User: The target is dihydrofolate reductase: MSIKLICAISKNNVIGNENKLPWNISEDLKRFKELTSNNWIVMGRKTFDSIGRPLPNRKNIVLSKNKNLKIDSVEVFNSPKDVIDSYKNNSEQKDLYVIGGTYIYELFFEYCEYLYITYVDKEYLGDAFFPKVDWNKWKLISEDSRYDDKEEVNFYFRDYERI
The starting minibinder is: SKAEKLKKKLEKREKNYEKASKYFYQNFGEDPEKFSESDLKELSSSSSSKSDRFLYNSMKNFLIRMKKKLKELKKEYEEAQ

Modelled complex:
Amino acid sequence: MSIKLICAISKNNVIGNENKLPWNISEDLKRFKELTSNNWIVMGRKTFDSIGRPLPNRKNIVLSKNKNLKIDSVEVFNSPKDVIDSYKNNSEQKDLYVIGGTYIYELFFEYCEYLYITYVDKEYLGDAFFPKVDWNKWKLISEDSRYDDKEEVNFYFRDYERI
Amino acid sequence: SKAEKLKKKLEKREKNYEKASKYFYQNFGEDPEKFSESDLKELSSSSSSKSDRFLYNSMKNFLIRMKKKLKELKKEYEEAQ
């Protein structure tokens, strides 16, 4: 039972453009599904709207300051503390994955014990960036090198544990 | 029209530049407008842990390239009017 962060980040620190990923790497989407399935996920309203529906086989949580926001099949909270309290009391040993965007990563970063980063080794146009990380506080525990023919890019699955 | 398409493209690129510049200033305290193409640096694709220097240089390179592209688009837009 732990709080985890999952994100794909380009060479130039981009995580999104116009509320979408700038790349399409099917192996990264598969890894995302494999890691998050049967767990809890927390996201911002813009990320939820970009996905377009609750993701199946996961407990979907949206964090929003709009106290009147209600979404079918999604639990909506108004503060990070409320999400953490609900998770600790109700998750039954499942993990909580922080899935974005930028502001949600910032709000939950201090609670994260693991980072599951996909590094995309190419520069992309974007309007959303990953928060600055003090990497001295993180230990690389796994790295897996891949290549995507469609994007013509090397990419790496890098798993980090908080020191 | 061609001019309308170029204007929309320019506006999107300007917005992206402004957001990247804000991020850079907030994290490093420098104004990207002072950088030039002579400041570009080659970056390693090393799997080593990222440092503040890698983030700084990767974002700086991106901002320099965005500035160049914006100048090119602005010229194309002016010529298309």
């Amino acid at each position: 039972m732990s709080i985890k962060l999952i994100c794909a980040i380009s060479k130039n620190n981009v995580i999104g453009n116009e509320n979408k990923l700038p790349w399409n790497i099917s192996e990264d989407l598969k890894r995302f599904k494999e890691l998050t399935s049967n767990n809890w996920i927390v996201m911002g309203r813009k990320t939820f709207d970009s996905i377009g529906r609750p993701l199946p086989n996961r407990k979907n949580i949206v964090l929003s300051k709009n106290k009147n926001l209600k979404i079918d099949s999604v639990e909506v909270f108004n503060s990070p503390k409320d999400v953490i309290d609900s998770y600790k009391n109700n998750s039954e040993q499942k993990d909580l994955y922080v899935i974005g965007g930028t502001y949600i990563y910032e709000l939950f970063f201090e609670y994260c014990e693991y980072l599951y980063i996909t590094y995309v080794d190419k520069e992309y146009l974007g309007d959303a960036f990953f928060p600055k990380v003090d990497w001295n506080k993180w230990k690389l525990i796994s790295e897996d090198s891949r290549y995507d023919d469609k994007e013509e890019v090397n990419f790496y699955f890098r798993d980090y544990e908080r020191i | 029209s061609k001019a309308e398409k170029l204007k929309k493209k320019l506006e999107k690129r300007e917005k992206n530049y402004e957001k990247a510049s804000k991020y850079f200033y907030q994290n490093f305290g420098e104004d990207p407008e002072k950088f030039s193409e002579s400041d570009l640096k080659e970056l390693s694709s090393s799997s080593s842990s990222k440092s503040d220097r890698f983030l700084y240089n990767s974002m700086k390179n991106f901002l320099i390239r965005m500035k160049k592209k914006l100048k090119e688009l602005k010229k194309e837009y002016e010529e298309a009017q």
Where do they meet?

Expert: Two binder helices cover a site made largely of the target's loops, including E123, L125 and D127 through K132, along with nearby N12 and N13. The loop joining the helices reaches the target's W135 and R158. All structures and binding outcomes here are computed, not measured.

User: The binder's M59, in the second helix, packs against the target's F129. Is M59→A deleterious to binding?

Expert: Yes, severely, in the prediction. No reliable pose emerges, so the starting design stays. Alanine is probably too short to cover F129.

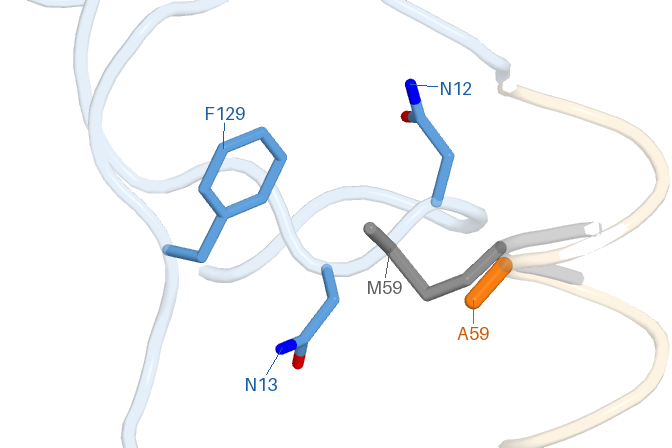
M59→A laid onto the earlier pose near the target's N12, N13 and F129, with the old side chain gray, the new one orange and target residues blue. Only one of the repeated predictions is pictured each time, with dashes for its possible hydrogen bonds; the description keeps to bonds found in a majority of the models.

User: The binder's loop residue K50 rests on the target's W135, and its second-helix L55 on the target's N13 and K132. Verdict on K50→R with L55→F?

Expert: Detrimental, as modelled. R50 adds contact with the target's Y119 but brings positive charge near its R158. F55 keeps leucine's partners, yet the binder's D52 loses its salt bridge to the target's K132, and its Y23 loses a hydrogen bond to the target's N13. Repulsion or crowding could be responsible.

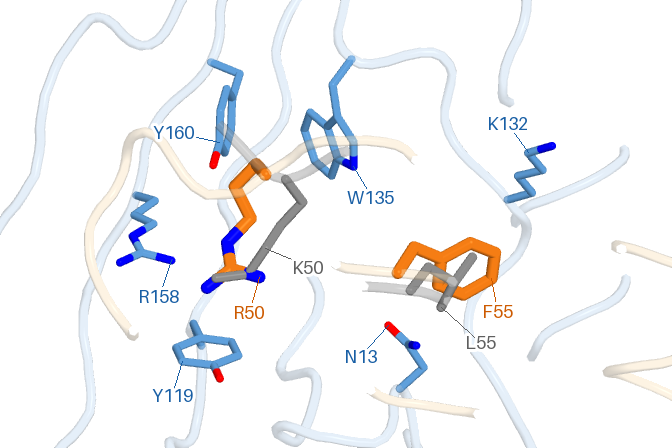
K50→R and L55→F with the target's N13, Y119, K132, W135 and R158.

User: Any binding penalty from L55→R alone, at that same contact with the target's N13 and K132?

Expert: Yes, a large predicted penalty, with no dependable pose. Arginine likely suffers from replacing compact nonpolar packing with a positive charge beside the target's lysine.

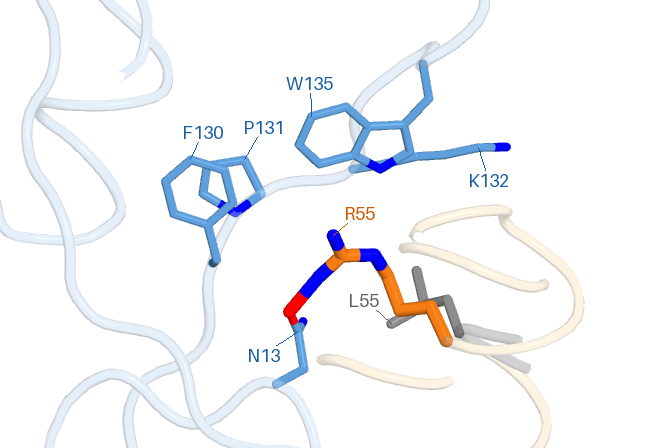
L55→R with the target's N13, K132 and W135.

User: The binder's N27, in the first helix, touches the target's K132. Its F62, in the second, packs against the target's N12, E123, L125 and F129. Does a variant with N27→D and F62→L bind more tightly than the best design so far?

Expert: No, it is expected to bind far less tightly, and its placement is uncertain. Aspartate could in principle pair with K132, while leucine offers less surface than phenylalanine. This variant cannot separate their effects.

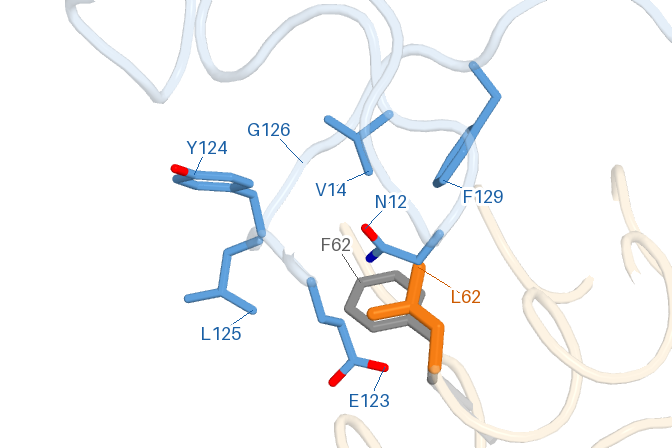
F62→L laid onto the earlier pose, with the target's N12, E123, L125 and F129.

User: The binder's first-helix Y23 packs on the target's F129 and hydrogen-bonds to its N13 and F130 backbone. Is Y23→L a gain-of-affinity edit?

Expert: No, predicted affinity falls sharply, and no convincing complex forms. Leucine probably cannot reproduce the flat ring's fit against F129.

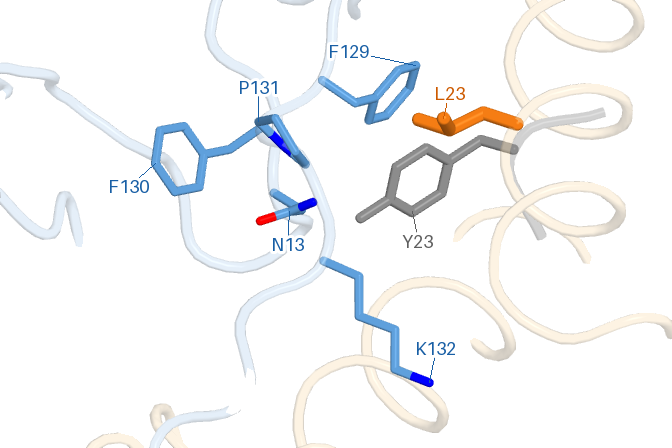
Y23→L with the target's N13, F129 and F130.

User: Is F62→L deleterious by itself, where the ring meets the target's N12, E123, L125 and F129?

Expert: Yes, strongly, by prediction, again without a trustworthy pose. This edit is enough to account for the earlier pair's result, leaving the effect of N27→D unknown. The patch seems to need a broad aromatic face.

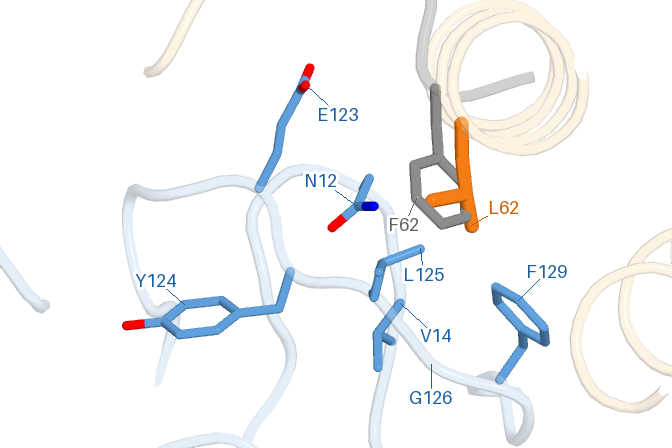
F62→L with the target's N12, E123, L125 and F129.

User: The binder's first-helix K12 packs against the target's E18 and forms a salt bridge with it. Verdict on K12→R?

Expert: Neutral in the model, so it is not kept. Arginine gives up the packing but preserves the salt bridge, suggesting that either positive side chain serves.

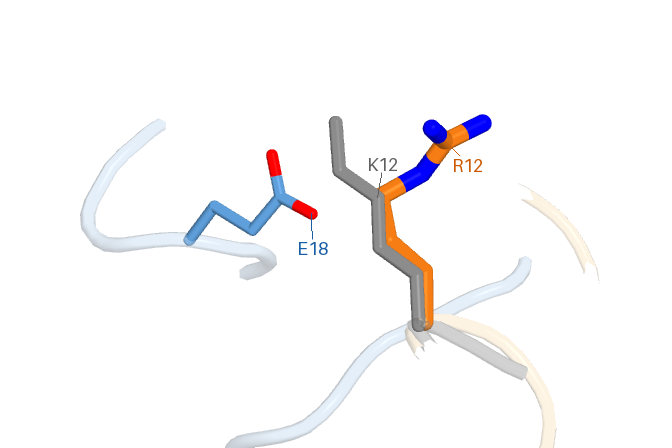
K12→R with the target's E18.

User: Any penalty from K50→G, at the binder's contact with the target's W135?

Expert: None is predicted, and no bonus either, so lysine stays. Glycine's backbone hydrogen-bonds to W135, which may offset the lost packing.

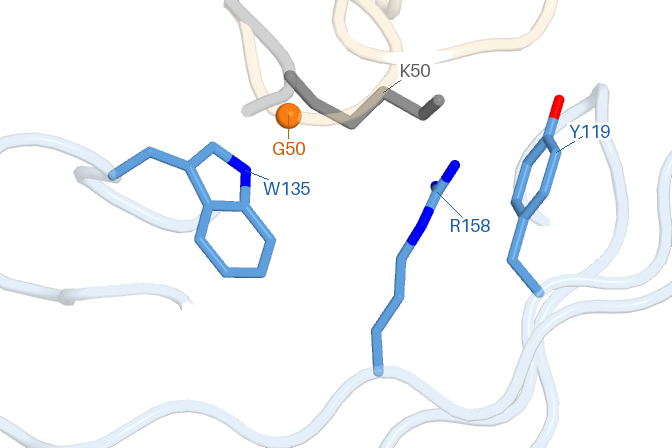
K50→G with the target's Y119, W135 and R158.

User: The binder's first-helix N16 only grazes the target's N17, L125, G126 and D127. Does N16→R, together with K12→R at the E18 salt bridge, tighten binding?

Expert: No, modelled binding is weaker. R16 hydrogen-bonds to the target's N17, pairs with E18 and packs on G126, but the binder's F62 loses contact with the target's E123. Since K12→R alone is neutral, R16 is the likelier cause, perhaps because its bulk disturbs the fit.

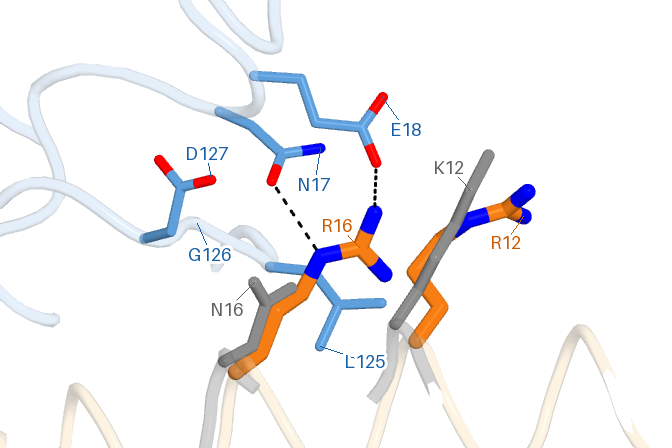
N16→R and K12→R with the target's N17, E18 and G126.

User: Is N16→S, at that same lightly touching position, a gain-of-affinity edit?

Expert: Yes, predicted affinity improves, and this becomes the best design so far. Serine hydrogen-bonds to the backbone of the target's G126. The binder's K15 gains packing and a salt bridge with the target's D127, and its Y23 gains a hydrogen bond to the target's K132 backbone. A small side chain plausibly lets the helix settle against the loop.

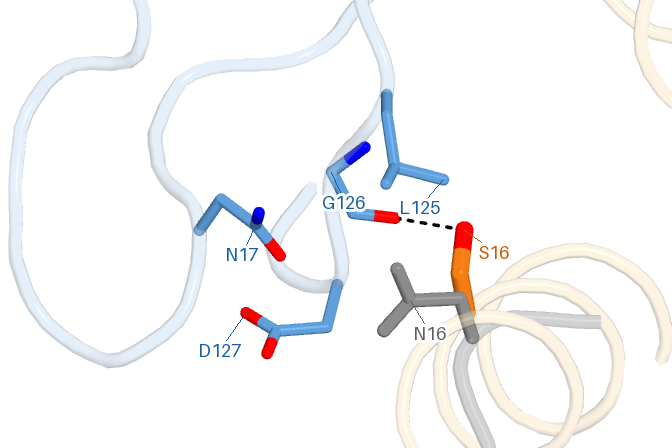
N16→S with the target's L125, G126 and D127.

User: With S16 in place, the binder's Y23 packs on the target's F129 and F130 and hydrogen-bonds to its N13 and the F130 and K132 backbone. Is Y23→F deleterious?

Expert: No, it is computed to be neutral, and tyrosine stays. Phenylalanine retains only the F129 packing. Given the leucine result, the aromatic ring appears to matter much more than the hydroxyl.

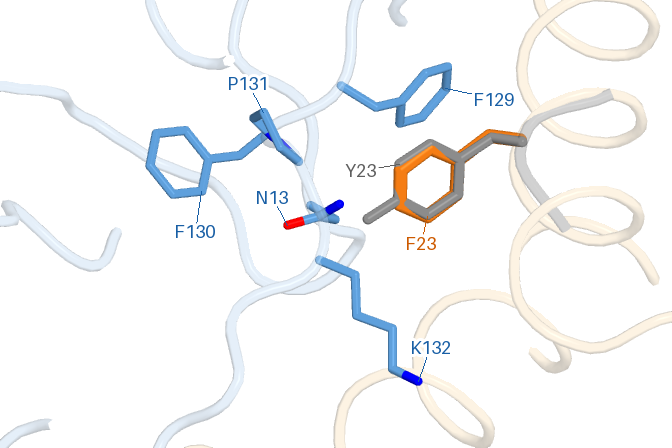
Y23→F with the target's N13, F129, F130 and K132.

User: The binder's loop residue L43 touches the target's K11, and its F62 still covers the target's N12, E123, L125 and F129. Verdict on L43→D with F62→Q?

Expert: Highly detrimental, as predicted. The pose shifts, and D43 finds no stable partner. Q62 touches the target's L125 and hydrogen-bonds to its G126 backbone but misses F129, while the binder's K15 loses the target's D127. Removing the ring is a plausible cause, as with F62→L, though L43→D may contribute.

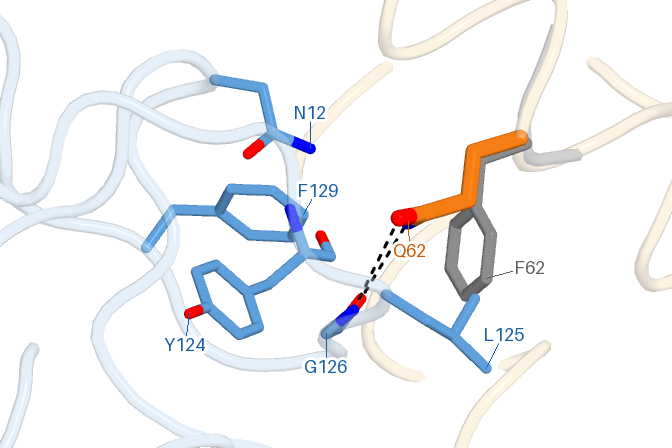
F62→Q, with the old binder laid onto the new pose, near the target's L125, G126 and F129.

User: The binder's first-helix R13 packs on the target's L125, and its loop residue S46 now just brushes the target's R158. Any penalty from R13→Y with S46→G?

Expert: None; the prediction is a bonus, and both edits carry forward. Y13 packs on the target's L125, and G46's backbone hydrogen-bonds to the target's D121 and R158, although the binder's S45 loses its bond to D121. A ring may suit the leucine better, and glycine may free the loop to approach, but neither edit can be credited alone.

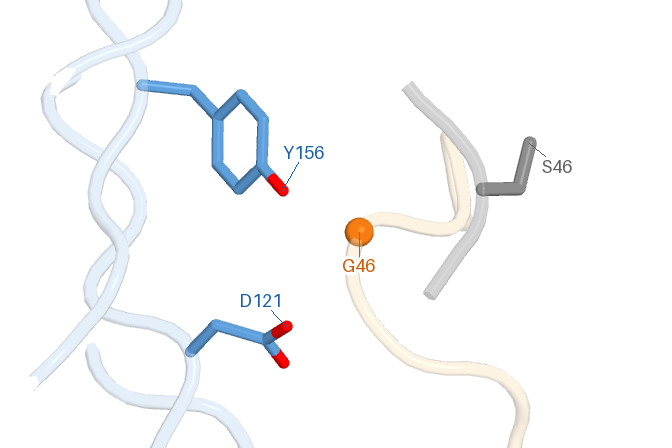
S46→G, with the old binder laid onto the new pose, near the target's D121 and Y156.

User: The binder's L55 still packs on the target's N13 and K132. Does L55→Q bind more tightly than the best design so far?

Expert: No, less tightly in the model. Glutamine touches and hydrogen-bonds to N13 but leaves K132. The binder's D52 loses its bridge to K132 and sits near the target's like-charged D134, and the binder's K12 loses the target's E18. Leucine's shape and nonpolar surface probably help hold this arrangement.

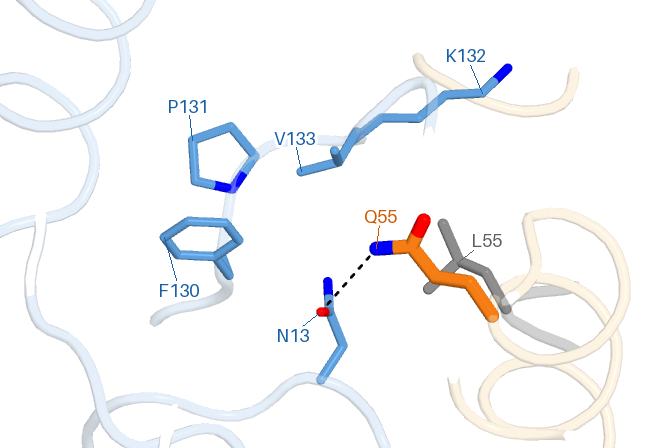
L55→Q with the target's N13 and K132.

User: The binder's Y23 retains its contacts with the target's N13, F129, F130 and K132, while its loop residue S49 skims the target's Y119 and R158. Is Y23→F with S49→M a gain in affinity?

Expert: No, predicted affinity is essentially unchanged, so neither is kept. F23 again packs only on F129, and M49 makes no lasting contact. The binder's S45 regains its bond to the target's D121 without evident benefit.

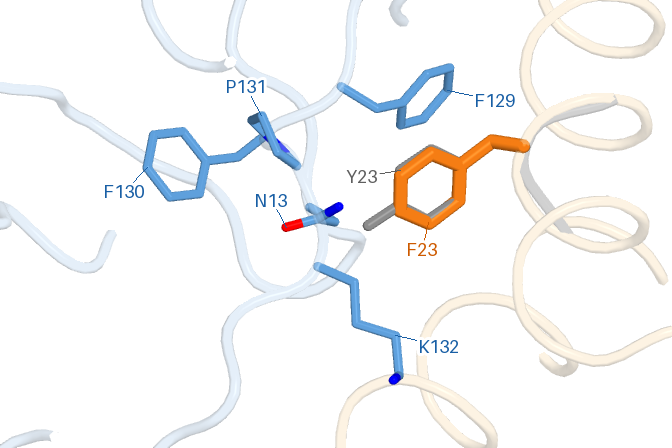
Y23→F with the target's N13, F129, F130 and K132.

User: Which design is best overall?

Expert: The one carrying R13→Y, N16→S and S46→G, with a confidently modelled interface and far better predicted binding than the start: SKAEKLKKKLEKYEKSYEKASKYFYQNFGEDPEKFSESDLKELSSGSSSKSDRFLYNSMKNFLIRMKKKLKELKKEYEEAQ

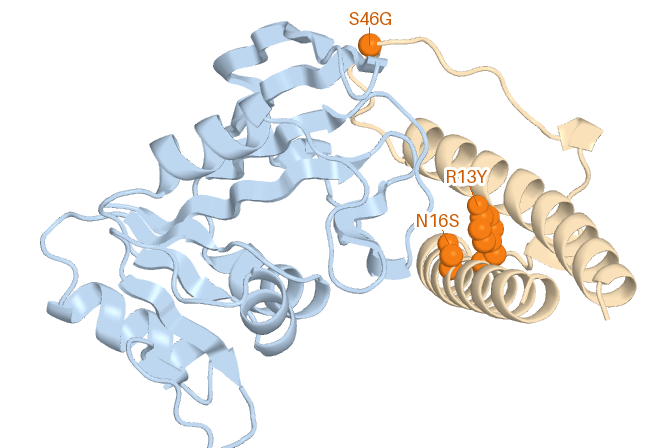
The final complex, with the target pale blue, the binder pale orange and side chains that differ from the start as orange spheres.

User: What does this target want from a binder?

Expert: The predictions favor a nonpolar cluster around the target's F129, supplied by the binder's aromatic ring at 23, methionine at 59 and phenylalanine at 62. Beside it, binder position 55 does best with leucine against the target's N13 and K132.

They also favor a small hydrogen-bonding residue at binder position 16, next to the target's G126, and the combination of tyrosine at 13 with glycine at 46. Binder position 12 accepts lysine or arginine opposite the target's E18, and position 50 tolerates glycine.

Avoid removing the rings at binder positions 23 and 62, trimming 59 to alanine, putting polar or charged side chains at 55, or adding bulk at 16. In these predictions, new polar contacts do not make up for disturbed packing.